Q: What is the target, and where is its site?

A: It is an invasion associated locus B family protein from Thauera, possibly a single domain. The site lies mostly on strands, with some loop residues. All structures here are predictions, and changes in binding are computed from them rather than measured.

Q: The target's sequence is: MLKARAPRAIPLLLSLSLLLAPSMLRAQVAQGERFGDWVYECQALSGASKACALVQVHSFGEGDKRSVRFNISRPPQGGGVGMSVVVPLGIHLPNGIRGDVDGKNGFAMTPLTCVAQGCIATVPLDAGMIEALKAGRVLNLEFYGNAGRQQVKVAGSLKGITSGLRASGLD

The starting binder, a nanobody, is: EVQLVESGGGLVQAGGSLRLSCAASGSTPGIIARGWYRQAPGKQRVVVASIDSDGSTLYSNSVKGRFTISRDNAKNTVYLQMNSLKPEDTAVYYCWLFGRFGFLYWGQGTQVTVSS

This is the structural model for those sequences.
């Protein structure tokens, strides 16, 4: 005879499917997905691995012709989360590149190099700074142009930073 | 998976030479620049040298004329030739790679020790 078998399971496997369904229904972050004013970006690595960053491009100056790029990422070989910025060429590096969150939690960025796309600077983000970013509204960046005579302040947005960091595995 | 592996560090007497290598494994589309930092005990990391995608180089004043950065794109490797070494060059040397979209990758560092 048959059957009896049909009972297997299949209904009980629907119960097992319910256990798996939460996992299968969990949303994955898509390349280019926005979290407020931040964008999730990934590049493929060998195998099935990828490296992902949380990115914001902030325009400023007359006609929004100039921009700053903020990147938050974790090195693939481990280590802590860091932030990098790309600022316009022509800045006065000896005056430094500095940031803060809402006028508090100030930090100095370490210059890396200048290339055609701009000057690059970095800073490690310890747990305290990650929490400050999550609690803040504005990520300020300050640097100097005109041979150090002109202060430039850029007010980047922290809208979406908490969900973006979580989705990127950066908190 | 991008990995940066430094090699070539060690102990050398003042006036000597070392050549550091940093091989990158994995796919890194859109490399913008590569280079070296160093960090001496109790000091902040400082720039040593960089090379961009067009082959343009930059050096810190403390190493200009003594150090030369170069690359071999076929081997996905960047080099730092360090000549006329001084005790103040003693540091952990880190290679880095800055990619499109702001991805920054670091090596684990290699120790360079210059004895007097």

How do they meet?

A: Largely through the binder's CDR3 loop. Its Trp96 and Phe98 rest against target Leu112, while its Phe103 lies across target Gln43 and Ala51 through Ala53.

Q: What does leucine in place of Gly99, in CDR3, do?

A: Computed binding goes up, making this the working design. Glycine has no steady contact, whereas leucine grazes target Gln43 and Leu45. Such light contact explains little, though leucine may also restrain the loop.

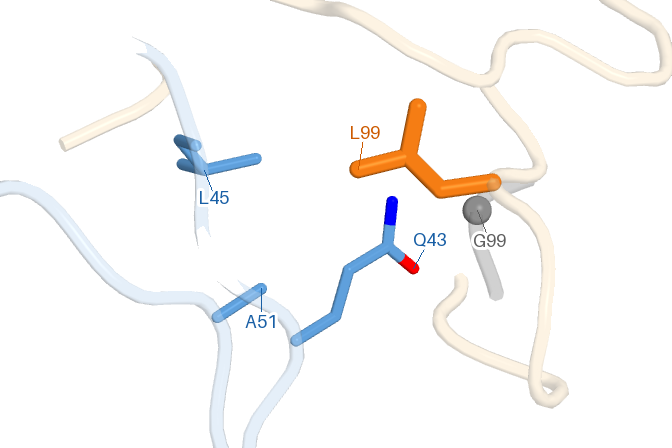
Leucine in place of Gly99 near target Gln43, Leu45 and Ala51, with the old residue gray, the new orange and the target blue. These views use one predicted model apiece and draw its polar contacts as dashes; the description keeps to bonds found in a majority of the models.

Q: And tyrosine in place of Phe98, with valine in place of Phe103?

A: Computed binding rises sharply, and both CDR3 edits are kept. Tyrosine retains the packing against target Ile120 and adds a hydrogen bond to target Ser84, suggesting that its hydroxyl suits the polar edge of a greasy patch. Valine shrinks the old ring's footprint to target Ala51. Neither edit can be credited alone.

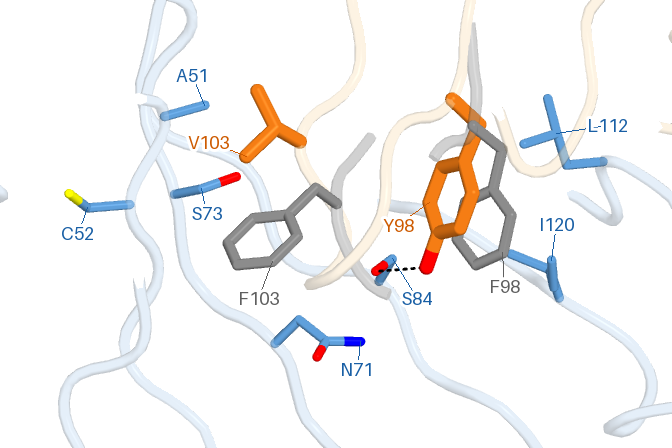
Tyrosine in place of Phe98 and valine in place of Phe103, with target Ala51, Ser84, Leu112 and Ile120.

Q: What about phenylalanine in place of Leu99?

A: Computed binding goes down, so leucine stays. Leucine now brushes target Gln43, Leu45 and Ala51. The ring settles against Leu45, but binder Pro29 loses that same partner and binder Arg100 leaves Gln43, perhaps displaced by the bulk.

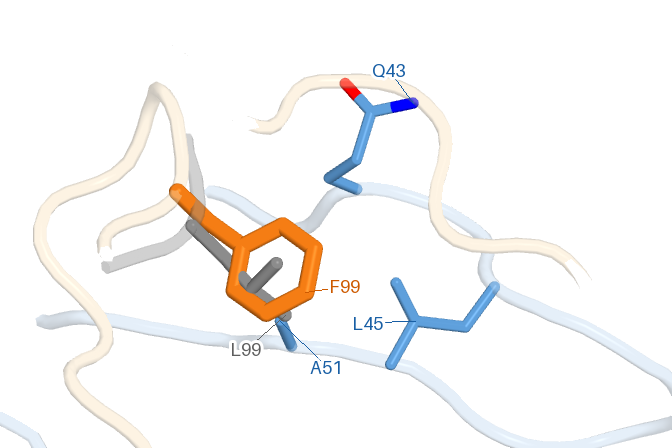
Phenylalanine in place of Leu99, with target Gln43, Leu45 and Ala51.

Q: How does arginine in place of Tyr105, in CDR3, fare?

A: Predicted binding drops steeply, and tyrosine remains. The ring lies against target Pro76 and Gln77, while arginine keeps only Pro76. Its positive charge may be unwelcome near target Lys50 and Arg74.

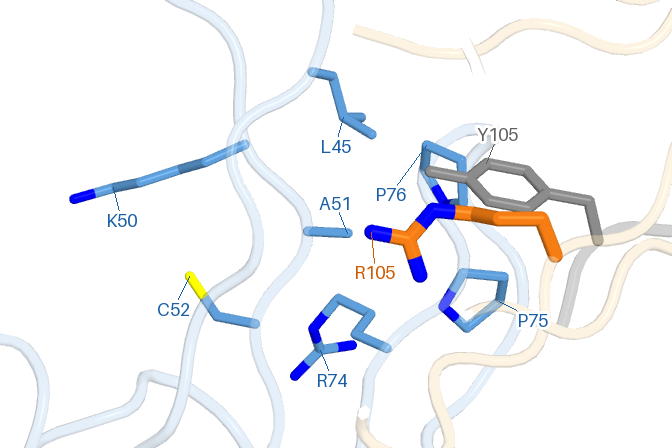
Arginine in place of Tyr105, with target Lys50, Arg74, Pro75 and Pro76.

Q: And lysine in place of Tyr98?

A: Computed binding goes far down, so the working design stands. No reliable pose emerges, leaving lysine's contacts unknown. A flexible, charged chain is plausibly a poor substitute for a ring that meets target Leu112 and Ile120 and hydrogen-bonds to Ser84.

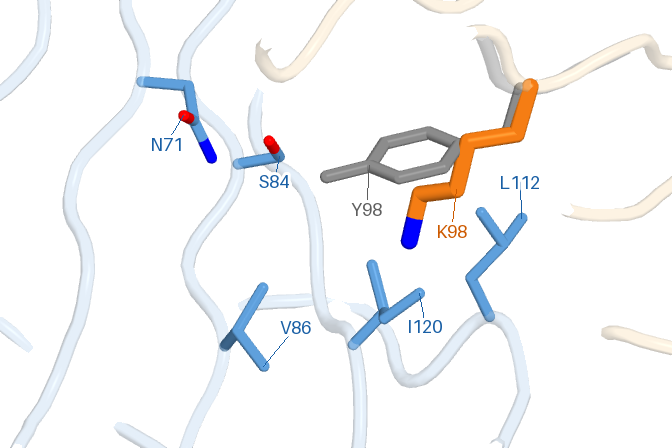
Lysine in place of Tyr98, overlaid on the earlier pose beside target Ser84, Leu112 and Ile120.

Q: What happens with asparagine in place of Ser27, in CDR1?

A: Computed binding holds about level, and serine stays. Either small polar side chain rests against target Ser46.

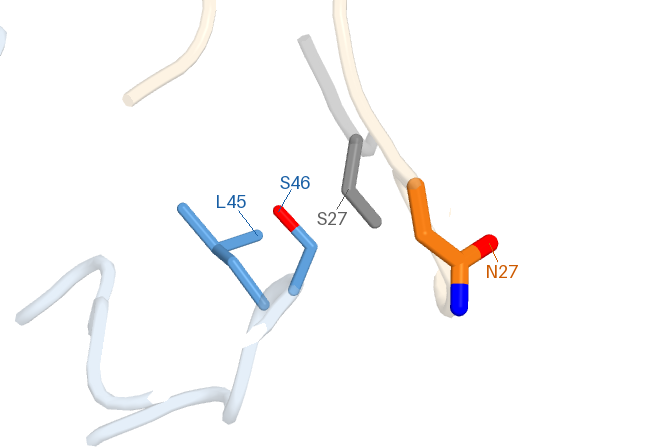
Asparagine in place of Ser27, with target Leu45 and Ser46.

Q: What about valine in place of Phe101, in CDR3?

A: Modelled binding goes up, and this becomes the working design. Valine keeps the ring's contacts with target Glu41, Cys42 and Gln43 and adds Ala51. Its backbone hydrogen-bonds to target Gln43 and Arg69, and that of binder Gly102 to target Ser84. The smaller side chain probably lets the loop sit closer.

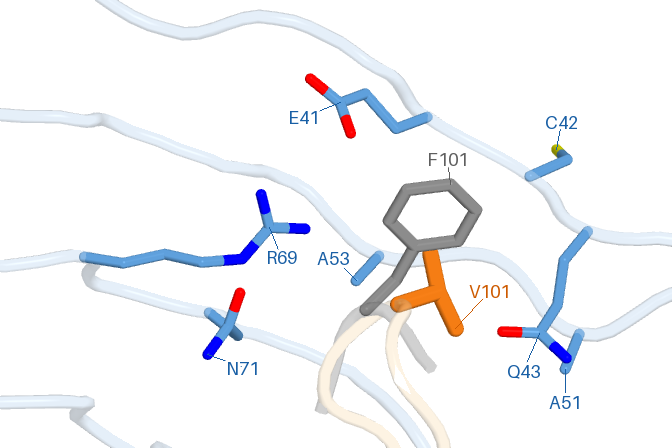
Valine in place of Phe101, with target Glu41, Cys42, Gln43, Ala51 and Arg69.

Q: And alanine in place of Asp52, in CDR2, with aspartate in place of Tyr98?

A: The pair takes computed binding down and is dropped. Alanine only skims target Val115, where Asp52 packs. Asp98 hardly reaches target Ile120 and lacks tyrosine's hydrogen bonds, by now to target Asn71 and Ser84. Losing the ring is a likely cause, though the edits are not separated.

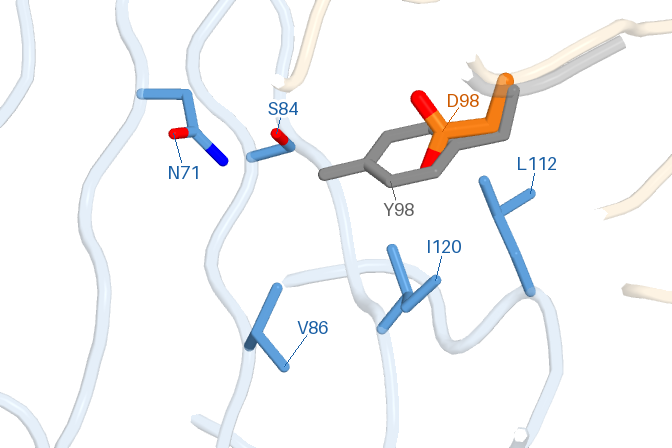
Aspartate in place of Tyr98, with target Asn71, Ser84, Leu112 and Ile120.

Q: What does alanine in place of Tyr105 do?

A: Predicted binding hardly moves, and tyrosine is retained. Packing against target Pro76 and Gln77 fades to a light touch, while binder Val103 picks up Pro76. The ring thus seems dispensable, suggesting that the earlier drop comes from arginine itself.

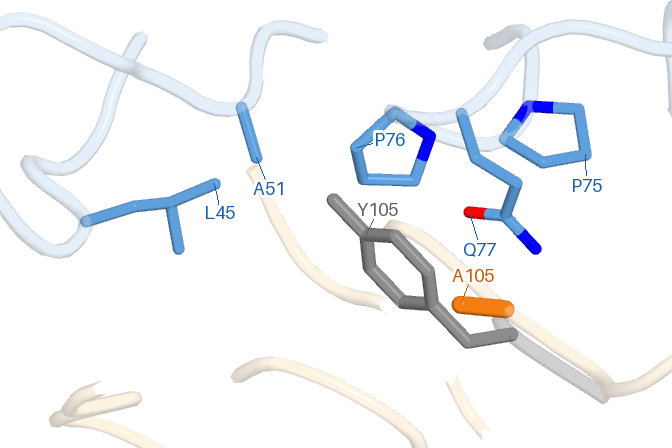
Alanine in place of Tyr105, with target Pro75, Pro76 and Gln77.

Q: And proline in place of Ser27?

A: Computed binding is about the same, so serine remains. Proline, which has no backbone amide hydrogen, gives up the backbone hydrogen bond with target Ser46 and merely grazes it. That bond apparently matters little.

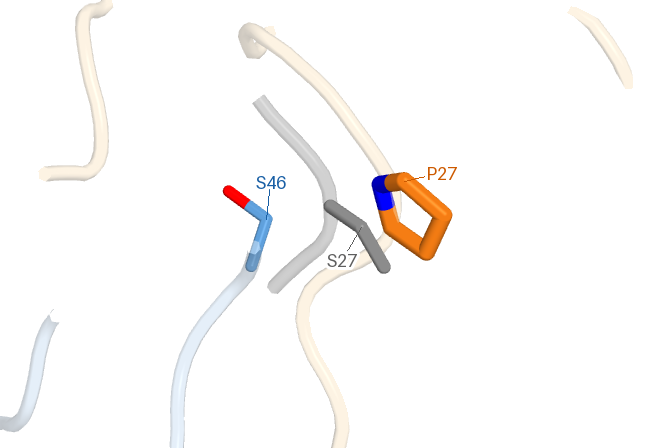
Proline in place of Ser27, beside target Ser46.

Q: How about alanine in place of Gly30, in CDR1?

A: There is no real change in computed binding, and glycine stays. Both residues just brush target Gln43, so the added methyl finds no new partner.

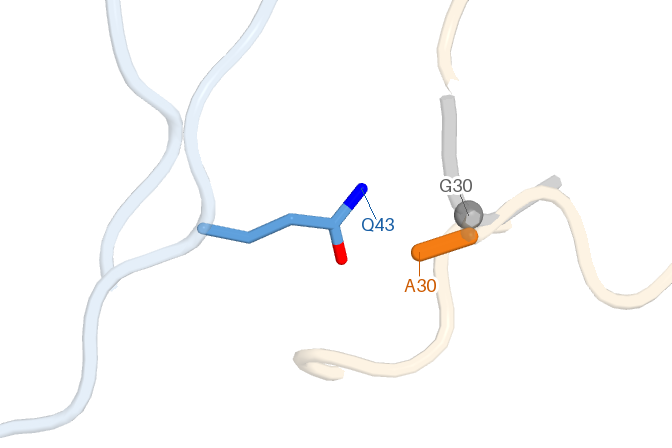
Alanine in place of Gly30, beside target Gln43.

Q: What of aspartate in place of Ser50, in CDR2, with threonine in place of Val101?

A: Computed binding goes down, and neither is kept. Aspartate preserves serine's hydrogen bond to target Thr113 and adds packing there. Threonine, shaped like valine but polar, gains a hydrogen bond to target Gln43 yet loses Glu41, Ala51 and the backbone bond to Arg69. Position 101 may prefer a nonpolar group, but the new charge at 50 could also contribute.

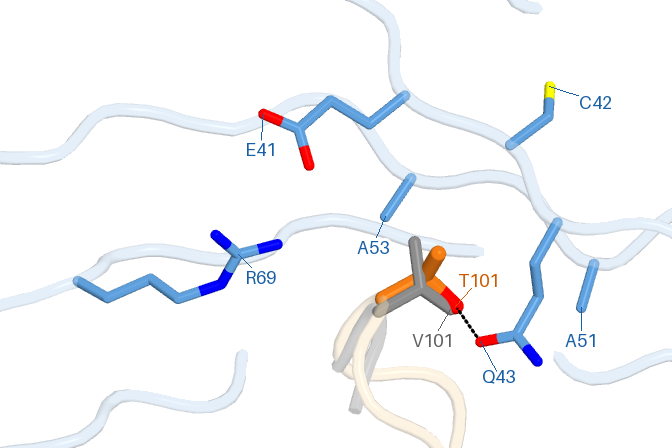
Threonine in place of Val101, with target Glu41, Gln43, Ala51 and Arg69.

Q: And glutamine in place of Arg100, in CDR3?

A: Modelled binding stays roughly steady, and arginine remains. It only skims target Gln43, Arg69 and Gln117. Glutamine makes a backbone hydrogen bond to Gln43, without evident benefit.

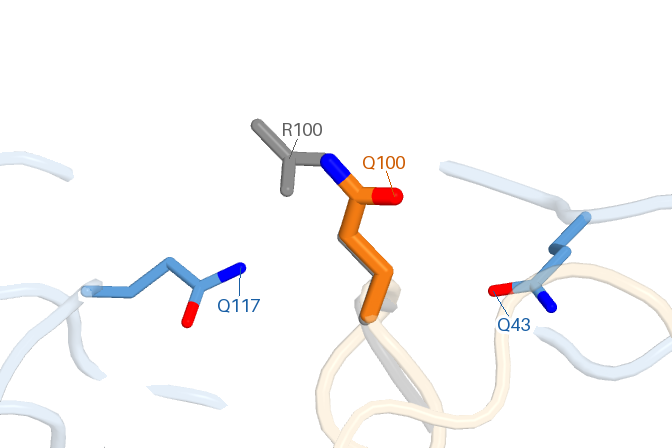
Glutamine in place of Arg100, with target Gln43 and Gln117.

Q: What about leucine in place of Val101, with serine in place of Leu104, both in CDR3?

A: Computed binding falls a long way, and both are discarded. Leu101 still meets target Glu41 through Gln43, but loses Ala51 and valine's backbone hydrogen bonds. Leu104 lightly touches target Pro75, Gln77, Leu112 and Thr122, whereas serine grazes only Pro75. Extra bulk at 101 may lift the loop away, though serine could share the blame.

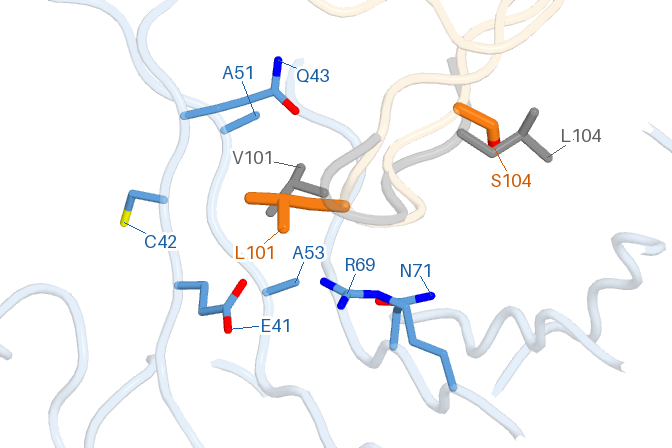
Leucine in place of Val101 and serine in place of Leu104, with target Glu41, Gln43, Ala51 and Arg69.

Q: And valine in place of Leu58, in CDR2?

A: Computed binding is essentially unchanged, so leucine stays. Packing against target Cys114 gives way to a faint touch on Thr113, at little apparent cost.

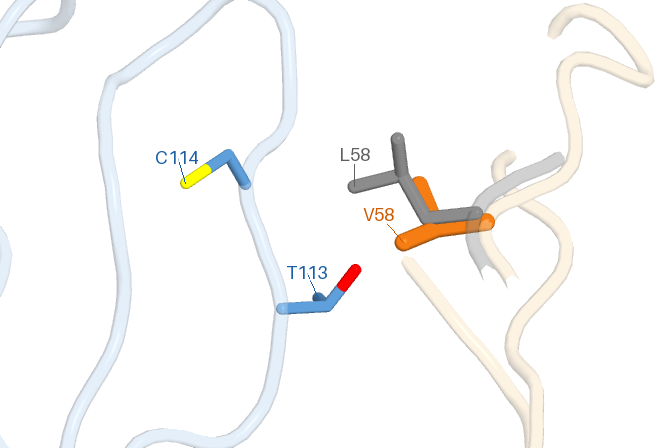
Valine in place of Leu58, with target Thr113 and Cys114.

Q: Which design is best overall?

A: The one carrying Tyr98, Leu99, Val101 and Val103. Its interface is confidently predicted, and its computed binding is far above the start's.

Its sequence is: EVQLVESGGGLVQAGGSLRLSCAASGSTPGIIARGWYRQAPGKQRVVVASIDSDGSTLYSNSVKGRFTISRDNAKNTVYLQMNSLKPEDTAVYYCWLYLRVGVLYWGQGTQVTVSS

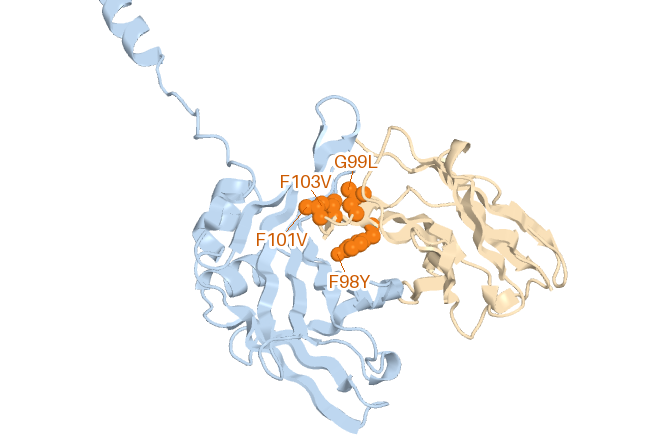
The final complex, with the target pale blue, the binder pale orange and side chains that differ from the start as orange spheres.

Q: What does this target want from a binder?

A: The predictions favor an interface carried by CDR3. At binder position 98, they favor tyrosine, which packs against target Leu112 and Ile120 and hydrogen-bonds to Asn71 and Ser84. At 101 they favor compact, nonpolar valine, with the backbone reaching target Gln43 and Arg69. Leucine does better than glycine or phenylalanine at 99, while valine at 103 is supported only alongside Tyr98.

They disfavor lysine at 98, phenylalanine at 101 and arginine at 105. Aspartate at 98 and threonine or leucine at 101 also look risky, though that evidence comes from paired edits. Binder positions 27, 30, 58 and 100 tolerate the replacements tried, as 105 does alanine, with no clear predicted gain.